Side-Chain Variation in a Nanobody Against Hemerythrin

The most distinctive residue of the site studied here was an arginine in a loop of the target, with a second arginine close by on a helix. Together they gave this part of the surface a strong positive charge, bordered by aromatic residues, an asparagine and a glutamate. The target was hemerythrin from a gammaproteobacterium, possibly one domain of a longer protein, and the binder was a nanobody of 117 residues. Hemerythrins are best known as oxygen-binding proteins that use a pair of iron atoms.

Target sequence: METSHTLAPALGNPEIDSDHANFEQLLHQVLEASNAEFPALFRQLADEVKAHFERENQLMEESQYPAIAEHRGEHRRVLGDFEQFLTRLDRGRINFCRAYAMETLPGWFSLHVTTMDAALVQHLKVYSDIVHEAS

Starting nanobody: QVQLAESGGGLVQPGGSLRLSCSASGGTSRILVMGWYRQAPGKQRELVASIIVRYPSRTNYADSVKGRFTISRDNVEKRVYLEMNNLKPEDTAVYYCNAESFGDEYWGQGTQVTVSS

Predicted starting complex, target first:
Amino acid sequence: METSHTLAPALGNPEIDSDHANFEQLLHQVLEASNAEFPALFRQLADEVKAHFERENQLMEESQYPAIAEHRGEHRRVLGDFEQFLTRLDRGRINFCRAYAMETLPGWFSLHVTTMDAALVQHLKVYSDIVHEAS
Amino acid sequence: QVQLAESGGGLVQPGGSLRLSCSASGGTSRILVMGWYRQAPGKQRELVASIIVRYPSRTNYADSVKGRFTISRDNVEKRVYLEMNNLKPEDTAVYYCNAESFGDEYWGQGTQVTVSS
Repeated sequence: METSHTLAPALGNPEIDSDHANFEQLLHQVLEASNAEFPALFRQLADEVKAHFERENQLMEESQYPAIAEHRGEHRRVLGDFEQFLTRLDRGRINFCRAYAMETLPGWFSLHVTTMDAALVQHLKVYSDIVHEAS
Repeated sequence: QVQLAESGGGLVQPGGSLRLSCSASGGTSRILVMGWYRQAPGKQRELVASIIVRYPSRTNYADSVKGRFTISRDNVEKRVYLEMNNLKPEDTAVYYCNAESFGDEYWGQGTQVTVSS
């Protein structure tokens, strides 16, 4: 299956780009889901976002990323939003969670990728060069 | 502060029809979802129908009203309607308009719908 990058460009890091394509594909499924399908797909999206953020946080720690506090702060903010929306989903408020996915997630994702993740990927390239030169 | 105003309730015979209207005023730009809930005597408030008031709209209905009730919205204003057809005695309740934004939820005062043979 071809990798999708319709909301944001590939950044040139295979692991990060793969995670971003998976997010875009799952978000597309969430947006097209029937009311019966939506709760499970939205939970899956939340789980994948959490797992992706954990992978990025580890990359930031391992590479001594200078802006790690700001980037992790954004991850915590987004996960906090998902916790609030999952609570509403448990109460049957499907359309509120759907509206969030429609109105907020695409724009947030595009901006986060082209700003914060792009800076991280550039740092990872430099870090990789330094480690290789030192060896 | 968002304020919601319902109208259109009343007494109707079984098989009849009513149209409820709800308008939102105040700081309405952040409202994402509007809908209708109802509460019958001795029962908990339950969802009847909801609609996303952004583009594209999506609707959601309680199973008990599917095929009989239709929620819709004014394309320009924060106003929603509930068309209720083929009304049954079990539809008797106070119907409340609801609006949701990030972090906030708003309720109208309610309008009585009574279906009586």

Binder residues were numbered sequentially along the chain shown, not by an antibody scheme. The two arginines were R93 (loop) and R88 (helix) of the target. In the starting model, E100 in CDR3 of the binder formed salt bridges with both, E105 formed another with R93, and the framework residue Y37 hydrogen-bonded to R93. Beside them, binder F102 packed against target F85, and V33 in CDR1 lay against target N95 and F96. CDR2 covered the other side of the site: S50 hydrogen-bonded to N95, I52 lay against N95, R98, A99 and M102, and R54 paired with E103. Both the structures and the binding outcomes described below were computed from models of the complex; none was measured. Each variant was compared with the running best, which changed only when a variant was predicted to surpass it.

1. The first variant combined three mutations: S50L in CDR2, and E100W and F102V in CDR3. Predicted binding affinity following S50L, E100W and F102V turned out far lower, and the starting design remained the running best. S50 had hydrogen-bonded to target N95 through both its side chain and its backbone, E100 had bridged R88 and R93, and F102 had packed on F85. The model gave no trustworthy placement for the replacements, so their new contacts could not be read. Tryptophan carries no negative charge to offer two arginines, which probably contributed, but the three effects could not be separated.

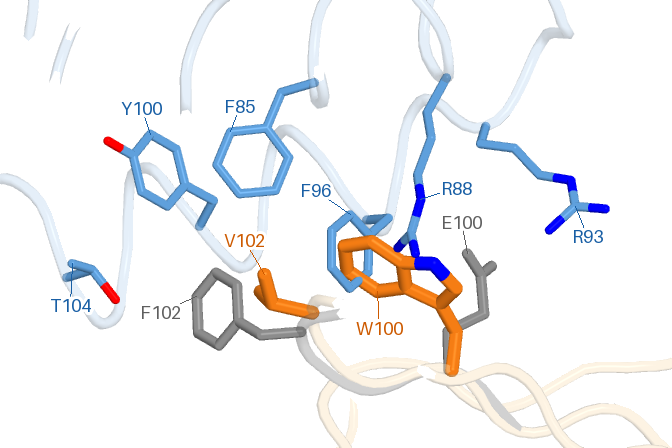
Close-up of E100W and F102V laid onto the earlier design's pose, with the old side chains gray, the new ones orange, and target residues F85, R88, R93, F96, Y100 and T104 blue. These views use one predicted model apiece and draw its polar contacts as dashes; the text follows the consensus of the predictions, so the two can differ.

2. The second variant carried a single mutation, F102M, in CDR3. The F102M change seemed to do almost nothing to predicted binding, and the running best was kept. The phenylalanine had packed on target F85; the methionine still did so, and also lay against F96 and Y100. Both side chains are large and nonpolar, which may be why the exchange was tolerated. The additional modeled contacts brought no clear predicted gain.

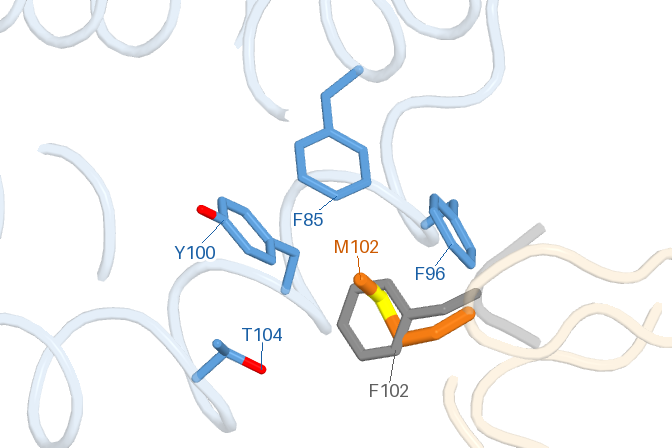
Close-up of F102M, with target residues F85, F96, Y100 and T104.

3. The third variant joined V33R in CDR1, R54Y in CDR2 and E100I in CDR3. Given V33R, R54Y and E100I together, the binder was predicted to bind the target far worse, and the mutations were not carried forward. Before the change, V33 had rested on target N95 and F96, R54 had packed on and formed a salt bridge with E103, and E100 had bridged R88 and R93. No reliable arrangement emerged for the new side chains. Isoleucine is uncharged and cannot replace the glutamate's salt bridges, a likely part of the loss, although this variant could not apportion blame among the three.

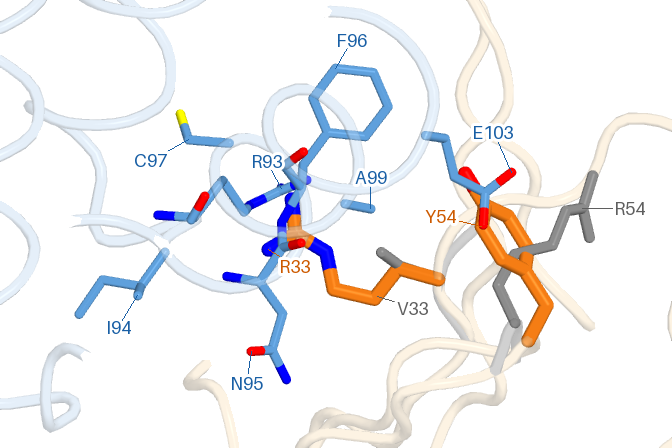
Close-up of V33R and R54Y laid onto the earlier design's pose, with target residues R93, I94, N95, F96, C97, A99 and E103.

4. The fourth variant comprised V33L in CDR1 with S101N and F102R in CDR3. For binding to the target, the combination of V33L, S101N and F102R was predicted to be strongly detrimental, leaving the running best in place. V33 had packed on target N95 and F96, S101 had made only marginal contact with R88 and F96, and F102 had packed on F85. The model did not settle the positions of the replacements. A plausible reason is that F102R exchanged a nonpolar ring for a positive charge in a region already rich in arginine, but V33L and S101N were not tested apart from it.

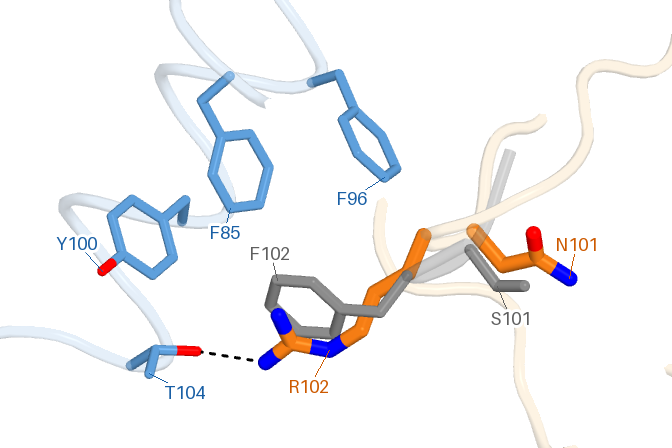
Close-up of S101N and F102R, with target residues F85, F96, Y100 and T104.

5. Here R58P, a mutation in CDR2, was examined alone. Predicted binding to the target was diminished by it, and R58 was retained. The arginine had hydrogen-bonded through its side chain to the backbone of target A33 and through its own backbone to N95. It had also packed on R98, despite the like charges of the two arginines. The proline's contacts could not be assigned with confidence. Proline is much smaller than arginine, so it probably offered less surface to pack against the target here.

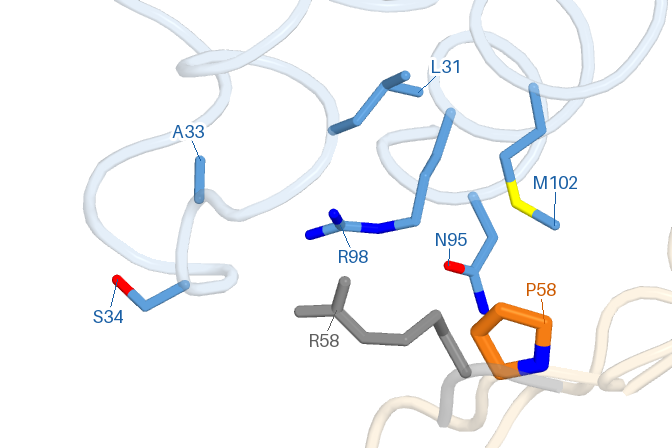
Close-up of R58P, with target residues L31, A33, S34, N95, R98 and M102.

6. Consider next G103Y, a single mutation in CDR3, which was predicted to improve binding. It was carried forward, and the design containing Y103 became the running best. The glycine had only grazed target R88, and the tyrosine made no contact that held steadily in the model. The listed contacts therefore did not explain the gain. All that could be said was that a large aromatic side chain was accepted where there had been none.

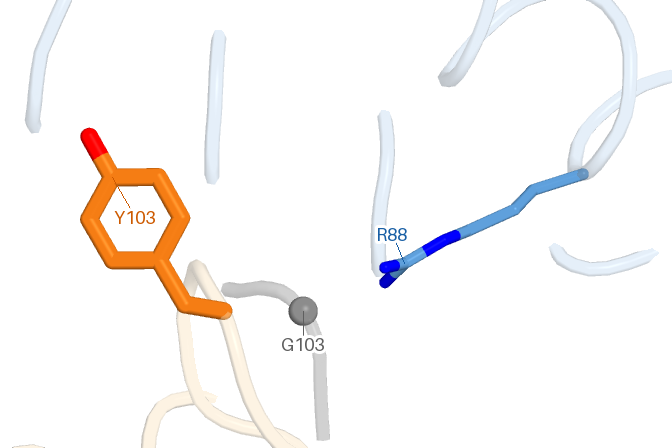
Close-up of G103Y, with target residue R88.

7. The seventh variant, R54K, exchanged one positively charged CDR2 residue for another. Predicted binding affinity following R54K turned out about the same, so R54 stayed in the running best. In that design the arginine packed on target E103, and the lysine did likewise. Retention of the positive charge opposite a glutamate offers a simple explanation for the small effect.

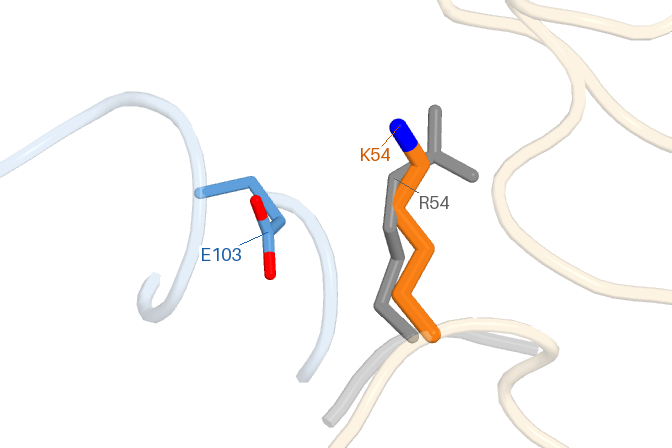
Close-up of R54K, with target residue E103.

8. The eighth variant combined R58I in CDR2 with N98L and S101A in CDR3. The three changes together seemed to help predicted binding, and all were carried forward into a new running best. I58 kept the backbone hydrogen bond to target N95 and packed on R98 and M102, while the arginine's hydrogen bond to the A33 backbone and its like charge near R98 disappeared. L98 packed on R93, which N98 had scarcely reached, and A101 formed a backbone hydrogen bond to R88. Elsewhere, L32 gained packing on F96 and Y103 on D81, whereas Y37 lost its hydrogen bond to R93. Removing a positive charge from beside R98 while keeping a sizeable nonpolar side chain may have helped, but no single mutation could be credited.

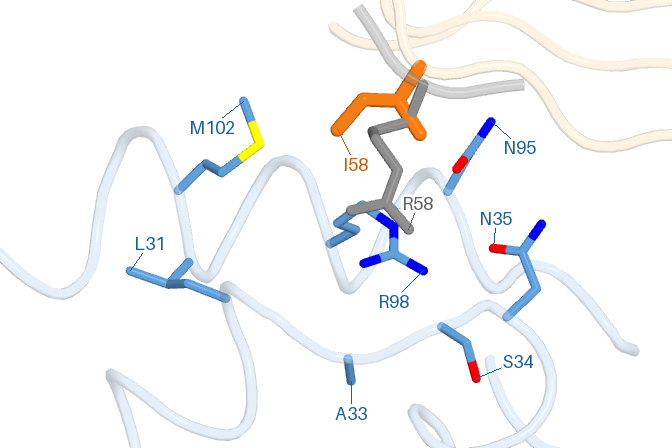
Close-up of R58I, with target residues L31, A33, S34, N35, N95, R98 and M102.

9. The ninth variant placed a tyrosine at binder position 100 in CDR3, the single mutation E100Y. Given E100Y, the binder was predicted to bind the target far worse, and E100 was kept. The glutamate had formed salt bridges with target R88 and R93 and packed on R93 and F96; no dependable contacts could be assigned to the tyrosine. Because this mutation stood alone, the predicted loss belonged to position 100. The likely cause was the missing negative charge, which an aromatic ring with a hydroxyl group does not supply.

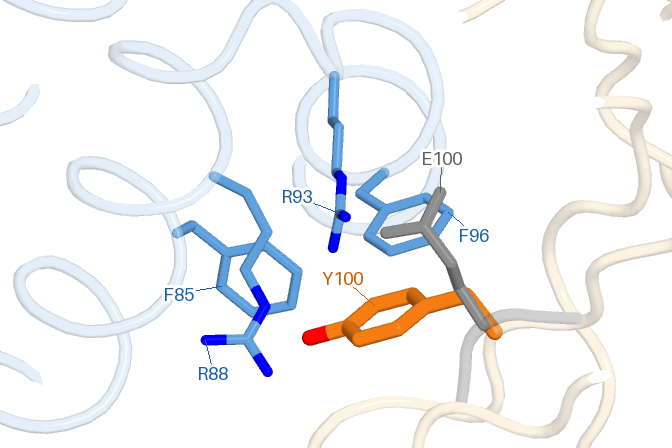
Close-up of E100Y, with target residues F85, R88, R93 and F96.

10. The tenth variant returned to CDR2 with R54Y, this time as the only mutation. For binding to the target, R54Y was predicted to be essentially neutral, and the arginine remained. In the running best, R54 only brushed against target E103. Y54 packed on A99 and E103 and hydrogen-bonded through its side chain to the backbone of A99, but L32 in CDR1 no longer packed on A99. The gain at one position and the loss at another may roughly have cancelled.

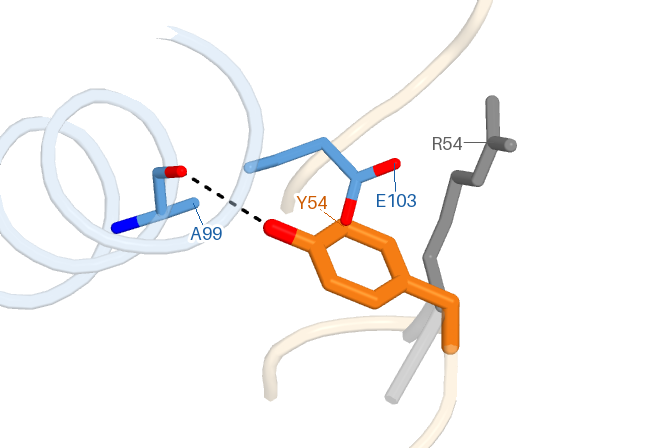
Close-up of R54Y, with target residues A99 and E103.

11. Here I52L, a CDR2 mutation between two nonpolar side chains of similar size, was examined. Predicted binding to the target was enhanced by it, and L52 entered the running best. The isoleucine had packed on target N95, R98 and A99; the leucine packed on N95 and A99 only, and the backbone hydrogen bond from I58 to N95 was also lost. Since the model showed fewer contacts rather than more, they did not account for the improvement.

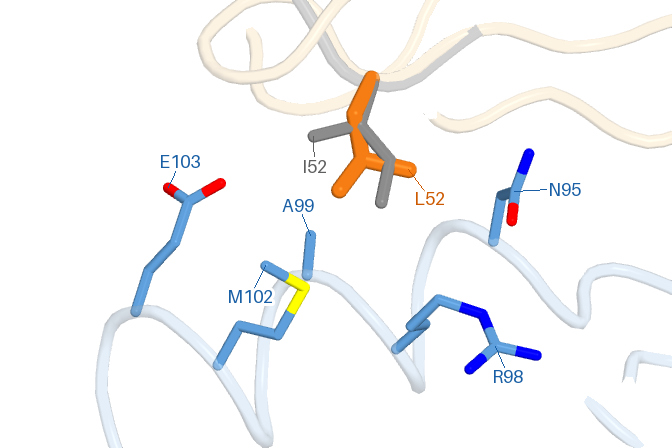
Close-up of I52L, with target residues N95, R98, A99, M102 and E103.

12. Consider I51Y in CDR2 together with F102W and Y103T in CDR3, a combination predicted to worsen binding. None of the three was carried forward. Y51, like I51, touched target N95 only lightly. W102 kept the packing on F85, Y100 and T104 but lost the backbone hydrogen bond to R88. T103 merely grazed Q84 and R88, where Y103 had packed on and hydrogen-bonded to D81. A new salt bridge between binder R30 and target E103, and packing of L52 on R98, did not compensate in the prediction. Threonine is smaller than tyrosine, which may explain the lost D81 contact, but the overall decline could not be assigned to one mutation.

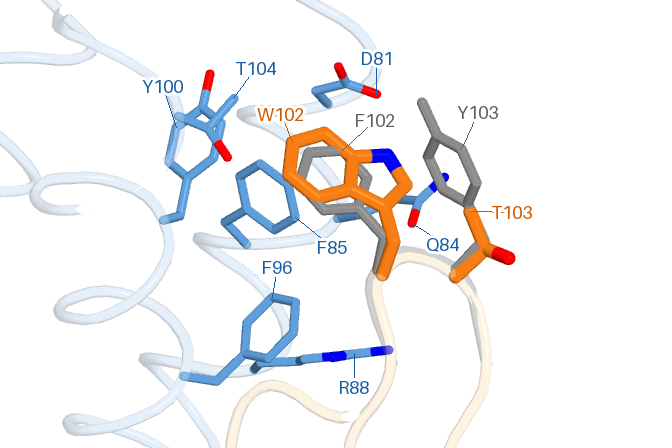
Close-up of F102W and Y103T, with target residues D81, Q84, F85, R88, F96, Y100 and T104.

13. The thirteenth variant combined L52I and R54Y in CDR2 with E105L in CDR3. Predicted binding affinity following these mutations turned out far lower, and the running best was unchanged. L52 had packed on target N95 and A99, R54 on E103, and E105 had formed a salt bridge with R93. The model provided no firm placement for the replacements. R54Y had been nearly neutral alone, and I52 had been present in an earlier running best, so suspicion fell on E105L, which removed a negative charge facing R93. That remained an inference, as E105L was not isolated.

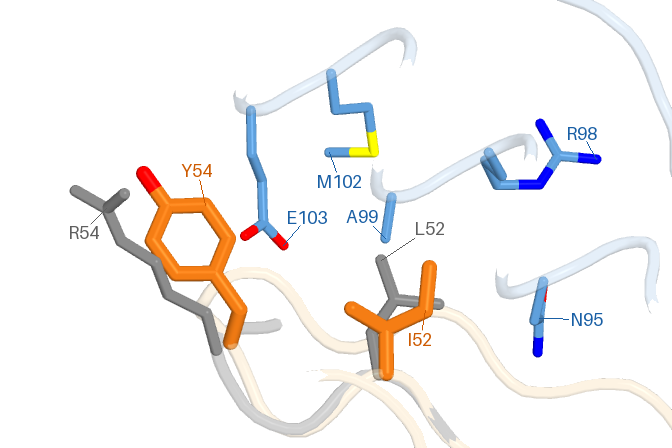
Close-up of L52I and R54Y laid onto the earlier design's pose, with target residues N95, R98, A99, M102 and E103.

14. The fourteenth variant comprised L52S and Y55L in CDR2 and D104N in CDR3. Together these changes seemed to hurt predicted binding severely, and they were discarded. L52 had packed on target N95 and A99, whereas S52 made only glancing contact with N95, A99 and E103. Y55 had packed on M102 and E103, and L55 held no stable contact. Position 104 touched R88 slightly in either form. V33 also lost its packing on N95, and E100 its salt bridge with R88; new contacts from L32 to Y100, P56 to M102 and the I58 backbone to N95 did not offset the predicted loss. Serine is small and polar, a poor substitute for leucine's packing, though its share of the effect was not isolated.

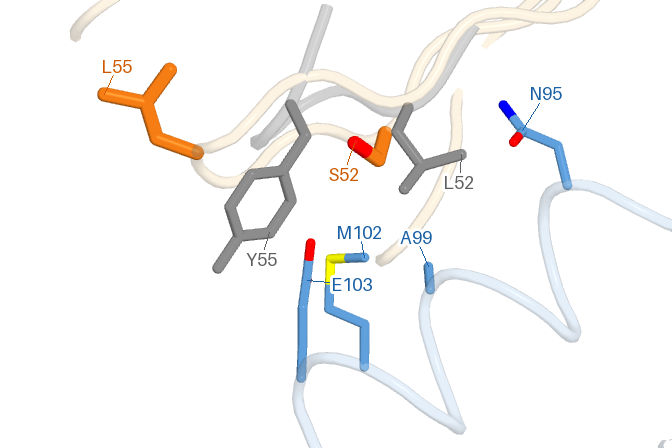
Close-up of L52S and Y55L, with target residues N95, A99, M102 and E103.

15. The fifteenth variant carried only E100L, in CDR3. Given E100L, the binder was predicted to bind the target far worse, and the glutamate was retained. The modeled binder also settled in a different pose, in which L100 packed on target L111 and T115 instead of engaging R88, R93 and F96. Leucine is nonpolar and uncharged, so it probably could not hold the binder at the arginine pair.

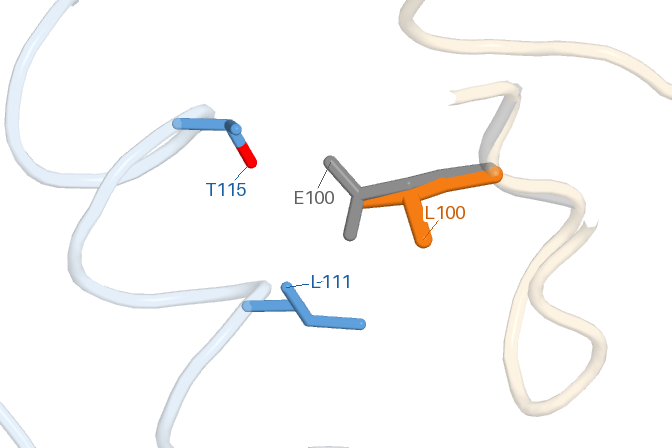
Close-up of E100L in the new pose, with the old binder laid onto it and target residues L111 and T115.

16. The sixteenth variant reduced the same CDR3 side chain to a methyl group through E100A. For binding to the target, E100A was predicted to be highly detrimental, and E100 was again kept. The salt bridges with target R88 and R93 and the packing on R93 and F96 had no confident counterpart in the new model. Alanine has neither the charge nor the size of glutamate, which suffices as a likely explanation.

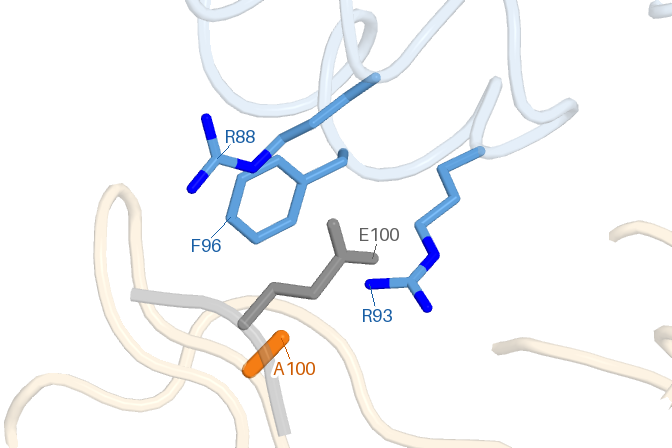
Close-up of E100A, with target residues R88, R93 and F96.

The overall best was therefore the design established by I52L. It differed from the starting nanobody by I52L, R58I, N98L, S101A and G103Y, and was predicted to bind far better.

Best nanobody: QVQLAESGGGLVQPGGSLRLSCSASGGTSRILVMGWYRQAPGKQRELVASILVRYPSITNYADSVKGRFTISRDNVEKRVYLEMNNLKPEDTAVYYCLAEAFYDEYWGQGTQVTVSS

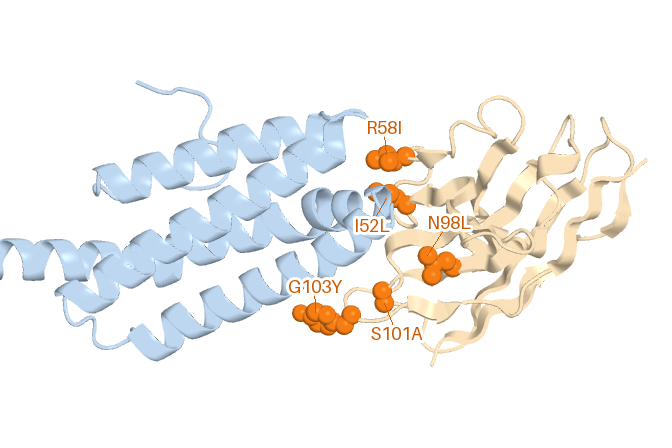
The whole final complex, with the target pale blue, the binder pale orange, and the side chains that differ from the start shown as orange spheres.

Taken together, the predictions favored a binder that sets negative charge against target R88 and R93. Position 100 carried this role most clearly: tyrosine, leucine and alanine each brought a large predicted loss on their own, and tryptophan and isoleucine appeared in combinations that also failed badly. The predictions therefore favored keeping glutamate there. Glutamate at position 105 also appeared worth keeping for its salt bridge with R93, though its replacement was tested only alongside other changes.

Around that charged center, the predictions favored nonpolar or aromatic side chains. At position 102, phenylalanine and methionine were nearly interchangeable against F85, while arginine, valine and tryptophan occurred only in losing combinations. Valine at position 33 matched N95 and F96, and its replacements were likewise never isolated. Tyrosine at position 103 was favored over glycine on its own, and later models placed it against D81.

In CDR2, leucine at position 52 was favored over isoleucine, while small, polar serine was part of a poor combination. Isoleucine at position 58 suited the surface near R98 and M102 within a successful set, whereas proline alone was unfavorable. Leucine at 98 and alanine at 101 belonged to that same set, so their separate value remained unknown. Position 54 was permissive: arginine, lysine and tyrosine gave similar predictions near E103. Serine at 50 and asparagine at 60 supplied hydrogen bonds to N95 and N35; the former was changed only in a losing combination and the latter never. Above all, the predictions advised against removing the acid at position 100, and more tentatively against placing additional positive charge beside the target's arginines.